# Shaping a minibinder for a *Battus philenor* B1 protein-like target

The target was the B1 protein-like sequence from *Battus philenor*: MLYFVVLLSMIAVAYGGTDGRPVVHLPKAVFEVINQAKVDCLKEKGLSDEIGEKFLKLDFTPDAGMKTFSYCLARKTNYCDDDGHFSDSFITLFGDHKSKDEIQKVVDKCNKIKKDTTTNTFFDVMVCFFKDTPVLVLP

The starting minibinder was: SEEEHMFKMLDVLKDNEDIFESPTLKRMEKIIISIIDILEDFDDEELEDEKYRMIDIIRNVLSKKSKEKYYDLLRIMYNYLEMFEKEVNS

In silico complex, binder last:
């Protein structure tokens, strides 16, 4: 039941509204690494599978569980640094995408955010990115 | 069942996996139509609204006649359904 609803939600994010942003697909190998890191972070932090499912749907609620999960995931994949900001490795996900320069500008803007903890910093940086980016990042 | 139909969709995509290396509008169209057929055969009272919403979205994608839109749909479905298979079988 839950898997079907999540699939519908991903397709709806890509096609079902007025968003209209082009999709950047994660390469299969990258998605597999991210998915394993998701599993590991949920287990290590004692978090429910629901948090991982919300993350896949880009449903970033600002609760402690989601913040802890998001930072754990970003560190395990090396997509953020010790300060809670996107690393250079994050940009490589976009390869030679035609909007890479605009994506970089959004990353640079969002990386200016600083909060009281690295976990809070990264959560706000991540939400900033997914809101302002010219592309949807989906599997 | 839900799982049975998700595996049926995955099987269609696995049987045509080479489409992602050499996508053509006609081949992708056939694959998408096969997926719609599987969804239409899915009978689950609790997921009926979700099923028809998914079918409506996919039919709208099909109407675009766009290689990019077809590719994006099939890629999202394939990657997610492979994750589903691994998690259910683990």
């Amino acid at each position: 039941m839950l898997y079907f609803v999540v699939l519908l939600s991903m397709i709806a994010v890509a096609y079902g509204g007025t968003d209209g942003r082009p999709v950047v697909h994660l390469p299969k190998a990258v998605f597999e690494v991210i998915n394993q890191a998701k599993v590991d972070c949920l287990k290590e932090k004692g978090l429910s599978d629901e948090i991982g499912e919300k993350f896949l749907k880009l449903d970033f609620t600002p609760d402690a569980g989601m913040k802890t999960f998001s930072y754990c995931l970003a560190r395990k994949t090396n997509y953020c640094d010790d300060d809670g900001h996107f690393s250079d490795s994050f940009i490589t996900l976009f390869g030679d995408h035609k909007s890479k320069d605009e994506i970089q500008k959004v990353v640079d803007k969002c990386n200016k955010i600083k909060k009281d903890t690295t976990t809070n910093t990264f959560f706000d940086v991540m939400v900033c990115f997914f809101k302002d980016t010219p592309v949807l990042v989906l599997p | 069942s839900e799982e049975e139909h998700m595996f049926k969709m995955l099987d269609v995509l696995k049987d045509n996996e080479d489409i992602f290396e050499s996508p053509t509008l006609k081949r992708m169209e056939k694959i998408i139509i096969s997926i719609i057929d599987i969804l239409e055969d899915f009978d689950d009272e609790e997921l009926e609204d979700e099923k028809y919403r998914m079918i409506d979205i996919i039919r709208n994608v099909l109407s675009k006649k766009s290689k990019e839109k077809y590719y994006d749909l099939l890629r999202i479905m394939y990657n997610y359904l492979e994750m589903f298979e691994k998690e259910v079988n683990s």

All structures and binding outcomes here were predicted by computer, and none was measured in an experiment.

## The binder's fourth helix and its neighbours

The first mutant, p.Met6Leu/p.Lys86Tyr/p.Glu87Met, was a much poorer predicted binder than the starting design, which remained the template. Binder Met6 had rested against target Tyr3 and Phe4, while binder Lys86 and Glu87 had formed salt bridges with target Glu32 and Lys38. Removing both charges may have hurt, but the mutant had no reliable pose to inspect.

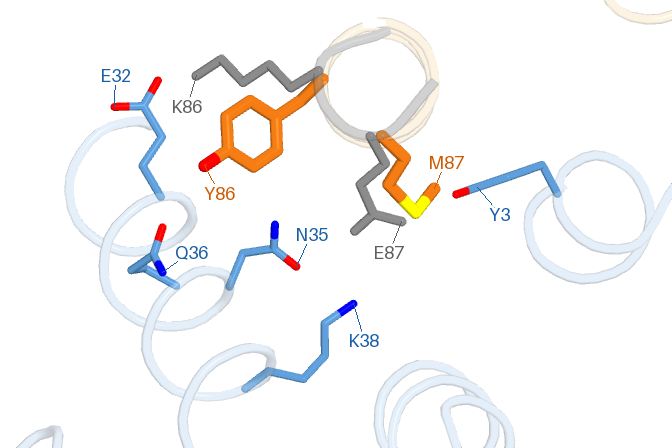
The changes p.Lys86Tyr/p.Glu87Met are overlaid on the template's pose, with old side chains gray, new ones orange and target residues, including Tyr3, Glu32 and Lys38, blue. Only one of the repeated predictions is pictured each time, with dashes for its possible hydrogen bonds; some don't hold up in repeat predictions, and the text doesn't count them.

With p.Tyr80Phe/p.Met83Phe, the design came out ahead in the prediction and became the template. Binder Phe80 lost tyrosine's hydrogen bond to the target's Tyr3 backbone but still lay against target Tyr3, Val6, Leu7 and Met10. Binder Phe83 kept methionine's contacts with target Phe31, Asn35 and Leu56 and added Tyr3, so aromatic packing may have offset the lost bond.

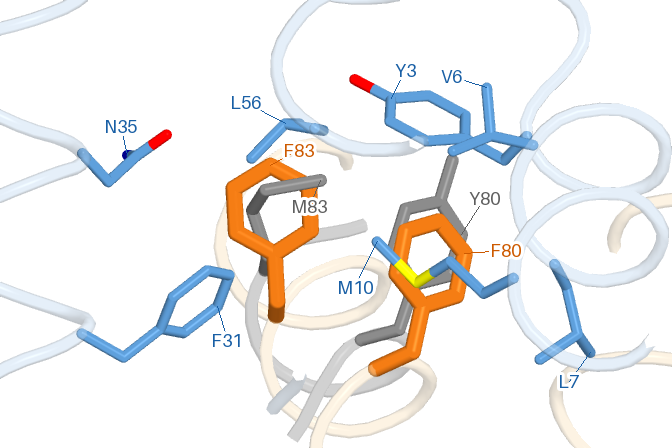
The changes p.Tyr80Phe/p.Met83Phe appear with target Tyr3, Met10, Phe31 and Asn35.

The mutant p.Val61Met/p.Arg75Glu/p.Asn79Ser was expected to be a much weaker binder. In the template, Val61 on helix 3 touched target Tyr15, Arg75 touched target His25, and Asn79 hydrogen-bonded to the target's Pro139 backbone. The mutant's placement was uncertain, and no single change could be blamed.

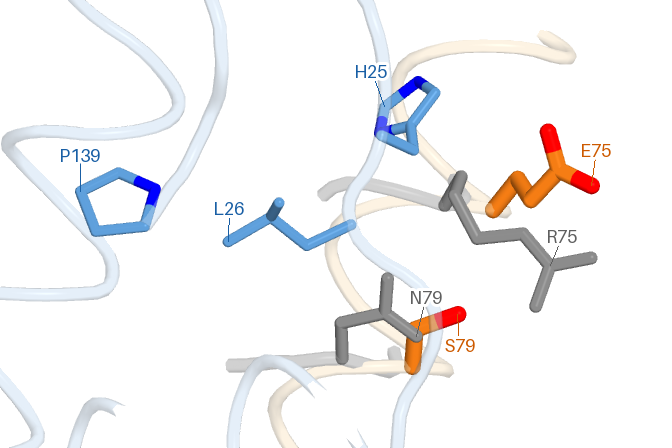
The changes p.Arg75Glu/p.Asn79Ser appear with target His25, Leu26 and Pro139.

Next, p.Phe42Met/p.Phe80Asn/p.Lys86Arg fell far behind in the prediction, with no dependable pose. The binder's loop residue Phe42 had touched target Phe4, and its Lys86 had only grazed target Glu32. One plausible cost was putting a small, polar asparagine where binder Phe80 had covered a hydrophobic patch.

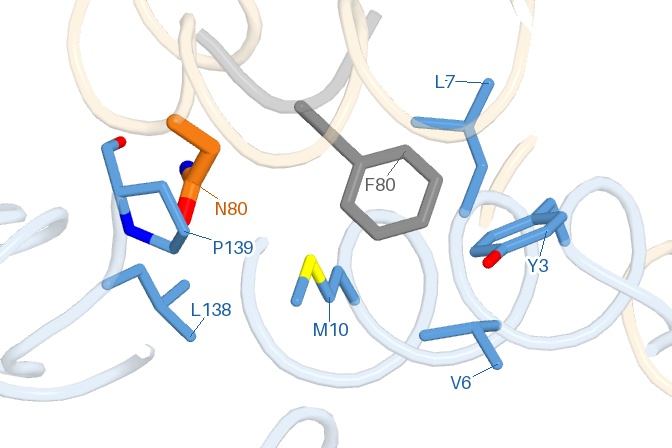
The change p.Phe80Asn is overlaid on the template near target Tyr3, Val6, Leu7 and Met10.

The combination p.Ile57Leu/p.Arg75Lys/p.Phe80Tyr was a far better predicted binder and became the template. The binder's restored Tyr80 regained its hydrogen bond to the target's Tyr3 backbone and now also reached target Phe31. Binder Leu57 kept target Ile11 and Ala12 but left Tyr15, while binder Lys75 touched target His25 as arginine had. Tyrosine's ability to both pack and hydrogen-bond may have helped, though its effect was not isolated.

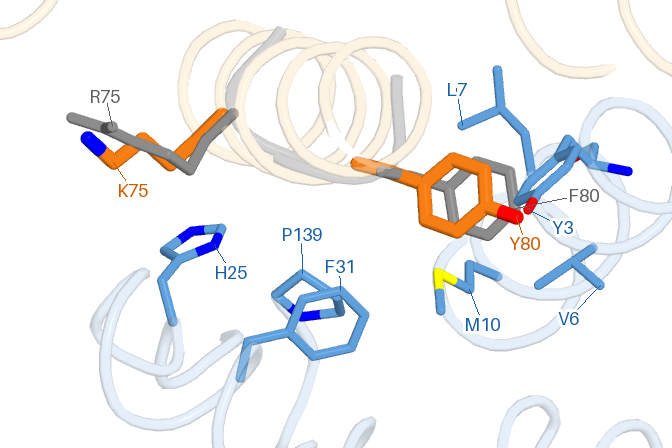
The changes p.Arg75Lys/p.Phe80Tyr appear with target Tyr3, Leu7, His25 and Phe31.

## Around target Leu8 and Phe31, and beyond the interface

The mutant p.Asp37Glu/p.Lys51Phe/p.Arg53Tyr was predicted to destabilize the complex greatly. Binder Asp37 had no steady target contact, while on helix 3, Lys51 had brushed target Phe4 and Arg53 had leaned on target Leu8. Aromatic rings could suit such neighbours, so the old contacts did not explain the result, and no trustworthy pose supplied new ones.

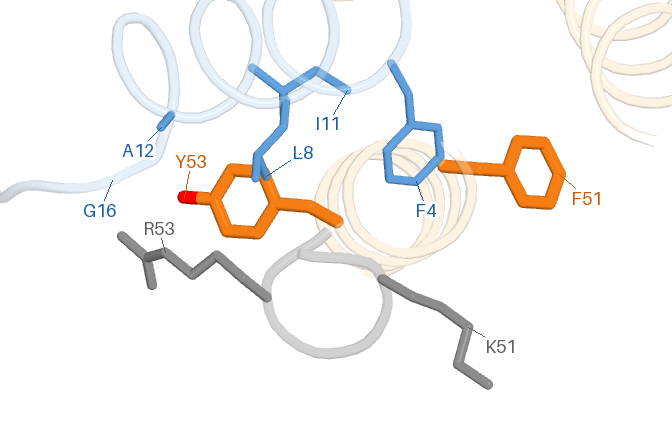
The changes p.Lys51Phe/p.Arg53Tyr are overlaid on the template near target Phe4, Leu8 and Ile11.

On its own, p.Phe83Met gave a poorer predicted binder, so Phe83 stayed. Methionine still touched target Phe31 and Asn35 and even added Tyr3, but binder Tyr80 lost target Phe31, and binder Lys69 lost a hydrogen bond to the target's Gly20 backbone. A rigid ring probably fitted here better than a flexible chain.

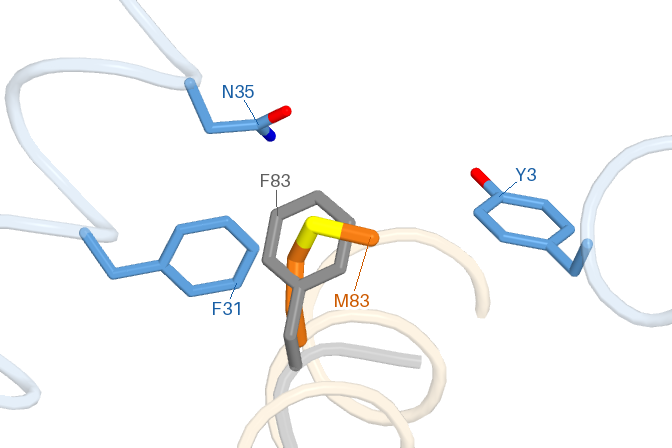
The change p.Phe83Met appears with target Tyr3, Phe31 and Asn35.

With p.Asp11Asn/p.Phe83Glu/p.Lys86Glu, the design came out far behind in the prediction and could not be placed reliably. Binder Asp11 had no lasting target contact. The other changes put a charge where a ring had met target Phe31 and reversed the charge that had paired with target Glu32, and either could have been costly.

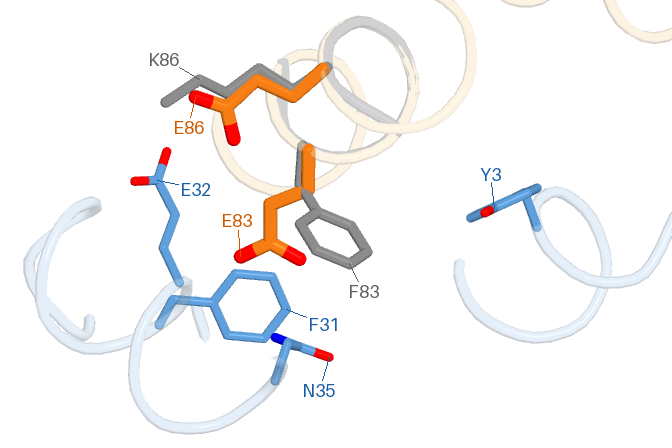
The changes p.Phe83Glu/p.Lys86Glu are overlaid on the template near target Phe31, Glu32 and Asn35.

The single change p.Glu21Asp was expected to make a much weaker binder, and left the pose uncertain. Binder Glu21 sat in helix 1 with no steady target partner, so contacts offered no explanation. Aspartate favors helices less than glutamate does and may have unsettled the binder's fold.

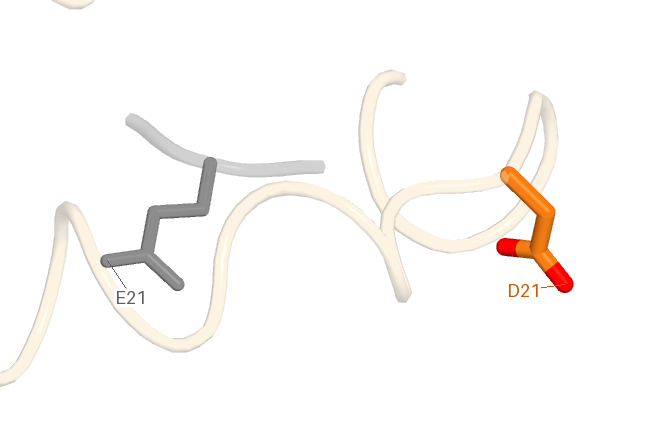
The change p.Glu21Asp is overlaid on the template, with no target residue close enough to draw.

The pair p.Lys51Phe/p.Arg53Tyr was a much poorer predicted binder, again without a convincing pose. Replacing these two positive residues near target Phe4 and Leu8 was therefore enough to harm this template without p.Asp37Glu.

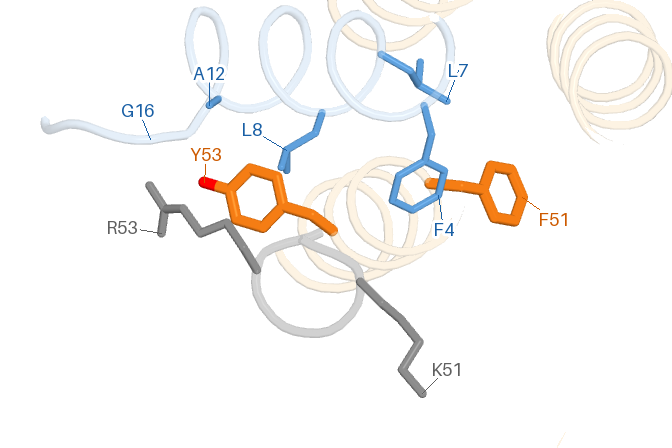
The changes p.Lys51Phe/p.Arg53Tyr are overlaid on the template near target Phe4, Leu7 and Leu8.

The mutant p.Asn79Arg/p.Leu81Tyr was predicted to destabilize the complex severely. Binder Asn79 had touched target Lys28 and Pro139, and binder Leu81 had just reached target Leu7. Arginine might have repelled that lysine, or tyrosine might have been too bulky, but the pose was too doubtful to tell.

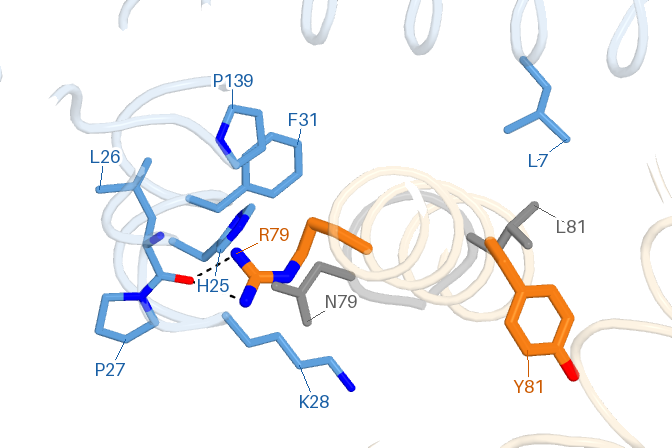
The changes p.Asn79Arg/p.Leu81Tyr appear with target Leu7, Lys28 and Pro139.

## Along the target's N-terminal helix

With p.Lys26Glu/p.Arg53Tyr, the design came out ahead in the prediction, and both changes were kept. Binder Tyr53 held on to target Leu8 and extended to Ala12, plausibly covering more nonpolar surface, while binder Phe83 gained target Glu32. Binder position 26, in helix 2, made no steady target contact before or after, though an indirect contribution remained possible.

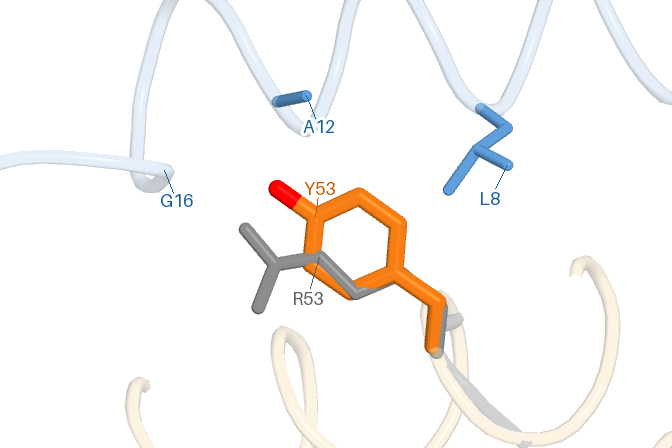
The change p.Arg53Tyr appears with target Leu8, Ala12 and Gly16.

Adding p.Lys51Phe gave a better predicted binder, which became the template. The new ring packed against target Phe4, which lysine had scarcely reached, suggesting a useful aromatic pairing. Binder Phe42 and Leu47 let go of that residue, and binder Leu81 settled against target Leu7. Only Glu26 separated this design from the unsuccessful p.Lys51Phe/p.Arg53Tyr mutant, a dependence on background that the contacts did not explain.

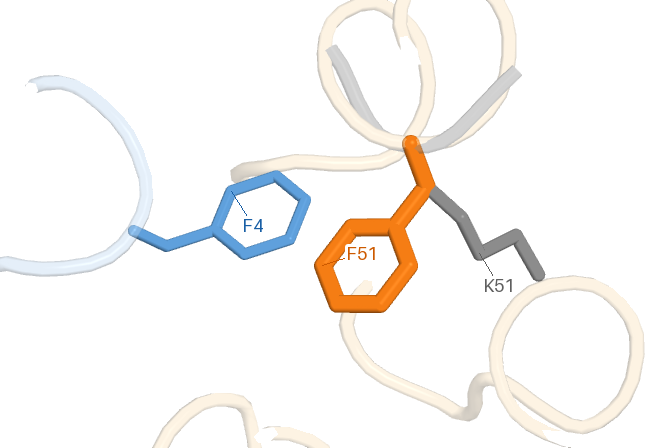
The change p.Lys51Phe appears with target Phe4.

The mutant p.Lys69Leu/p.Asn79Asp was expected to be a far weaker binder and had no well-defined pose. Binder Lys69 had lain against target Tyr15 and hydrogen-bonded to the target's Gly20 backbone, a bond leucine's side chain cannot make. Aspartate also added a charge near target Lys28 and Pro139, and the two effects could not be separated.

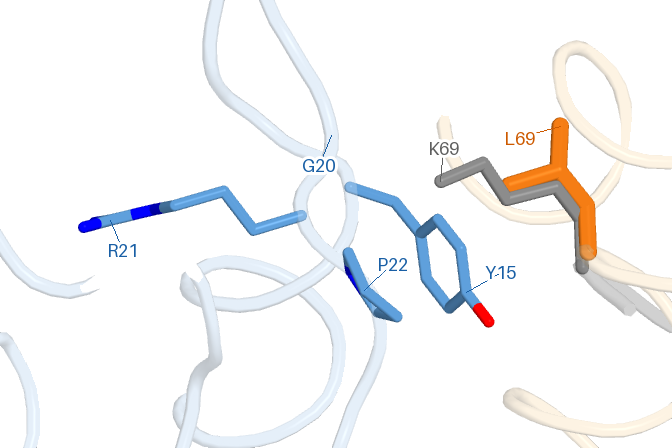
The change p.Lys69Leu is overlaid on the template near target Tyr15, Gly20, Arg21 and Pro22.

The combination p.Phe51Lys/p.Ile76Leu/p.Tyr80Phe landed far behind in the prediction. Binder Lys51 only skimmed target Phe4, and binder Phe80 lost both the hydrogen bond to target Tyr3 and the contact with target Phe31. Binder residue 76 shifted from target Leu138 to Met10, Ile11 and Pro139. The losses at 51 and 80 may have added up.

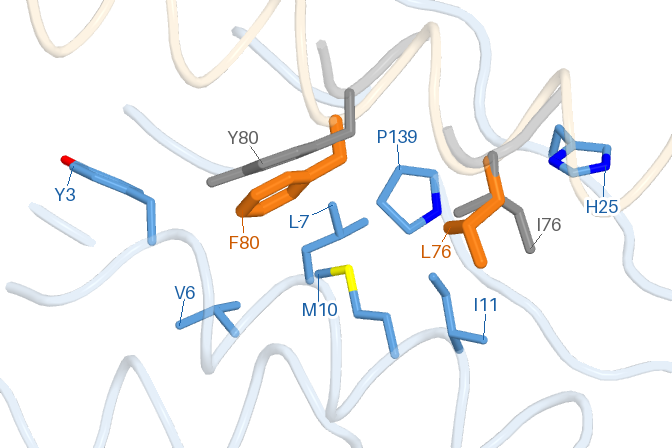
The changes p.Ile76Leu/p.Tyr80Phe appear with target Tyr3, Met10, Ile11 and Pro139.

The pair p.Glu50Arg/p.Phe83Asp was a much poorer predicted binder, with no credible placement. Binder Glu50 had rested on target Phe4 and Leu8, and binder Phe83 on target Phe31, Glu32 and Asn35. Aspartate probably gave up ring packing and repelled target Glu32, although the charge reversal at 50 could also have mattered.

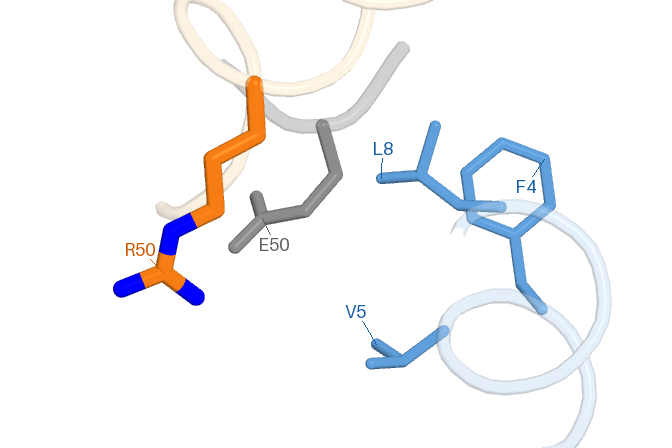
The change p.Glu50Arg is overlaid on the template near target Phe4, Val5 and Leu8.

## The whole interface

The best design carried p.Lys26Glu/p.Lys51Phe/p.Arg53Tyr/p.Ile57Leu/p.Arg75Lys/p.Met83Phe. It was a far better predicted binder than the start, with a confidently modelled interface.

Its sequence was: SEEEHMFKMLDVLKDNEDIFESPTLERMEKIIISIIDILEDFDDEELEDEFYYMIDLIRNVLSKKSKEKYYDLLKIMYNYLEFFEKEVNS

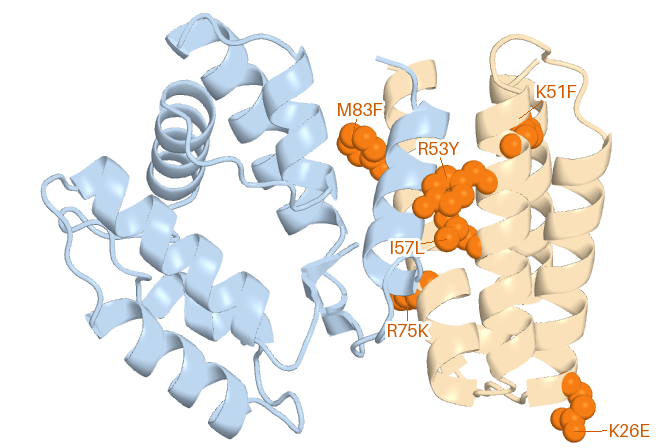
The whole complex shows the target in pale blue and the binder in pale orange, with side chains that differ from the start as orange spheres.

The predictions favored a hydrophobic face against the target's N-terminal helix. Binder Phe51, Tyr53, Met54, Leu57, Leu73 and Met77 together covered target Phe4, Leu7, Leu8, Ile11, Ala12 and Tyr15, though the rings at 51 and 53 were favored together only with binder Glu26 present. On helix 4, the clearest preference was phenylalanine over methionine at 83, beside target Phe31. Tyrosine at 80 offered both packing and a hydrogen bond, but was never tested alone.

The favored design also kept polar links from binder Lys69 to target Gly20, binder Asp72 to target His25, binder Glu82 to target Lys28, and binder Lys86 to target Glu32. The predictions disfavored combinations that put an acid at binder position 83 or asparagine at 80, or that replaced Lys69, Asn79 or Lys86. They also went against aspartate at binder position 21, a warning that even a conservative change away from the interface can matter.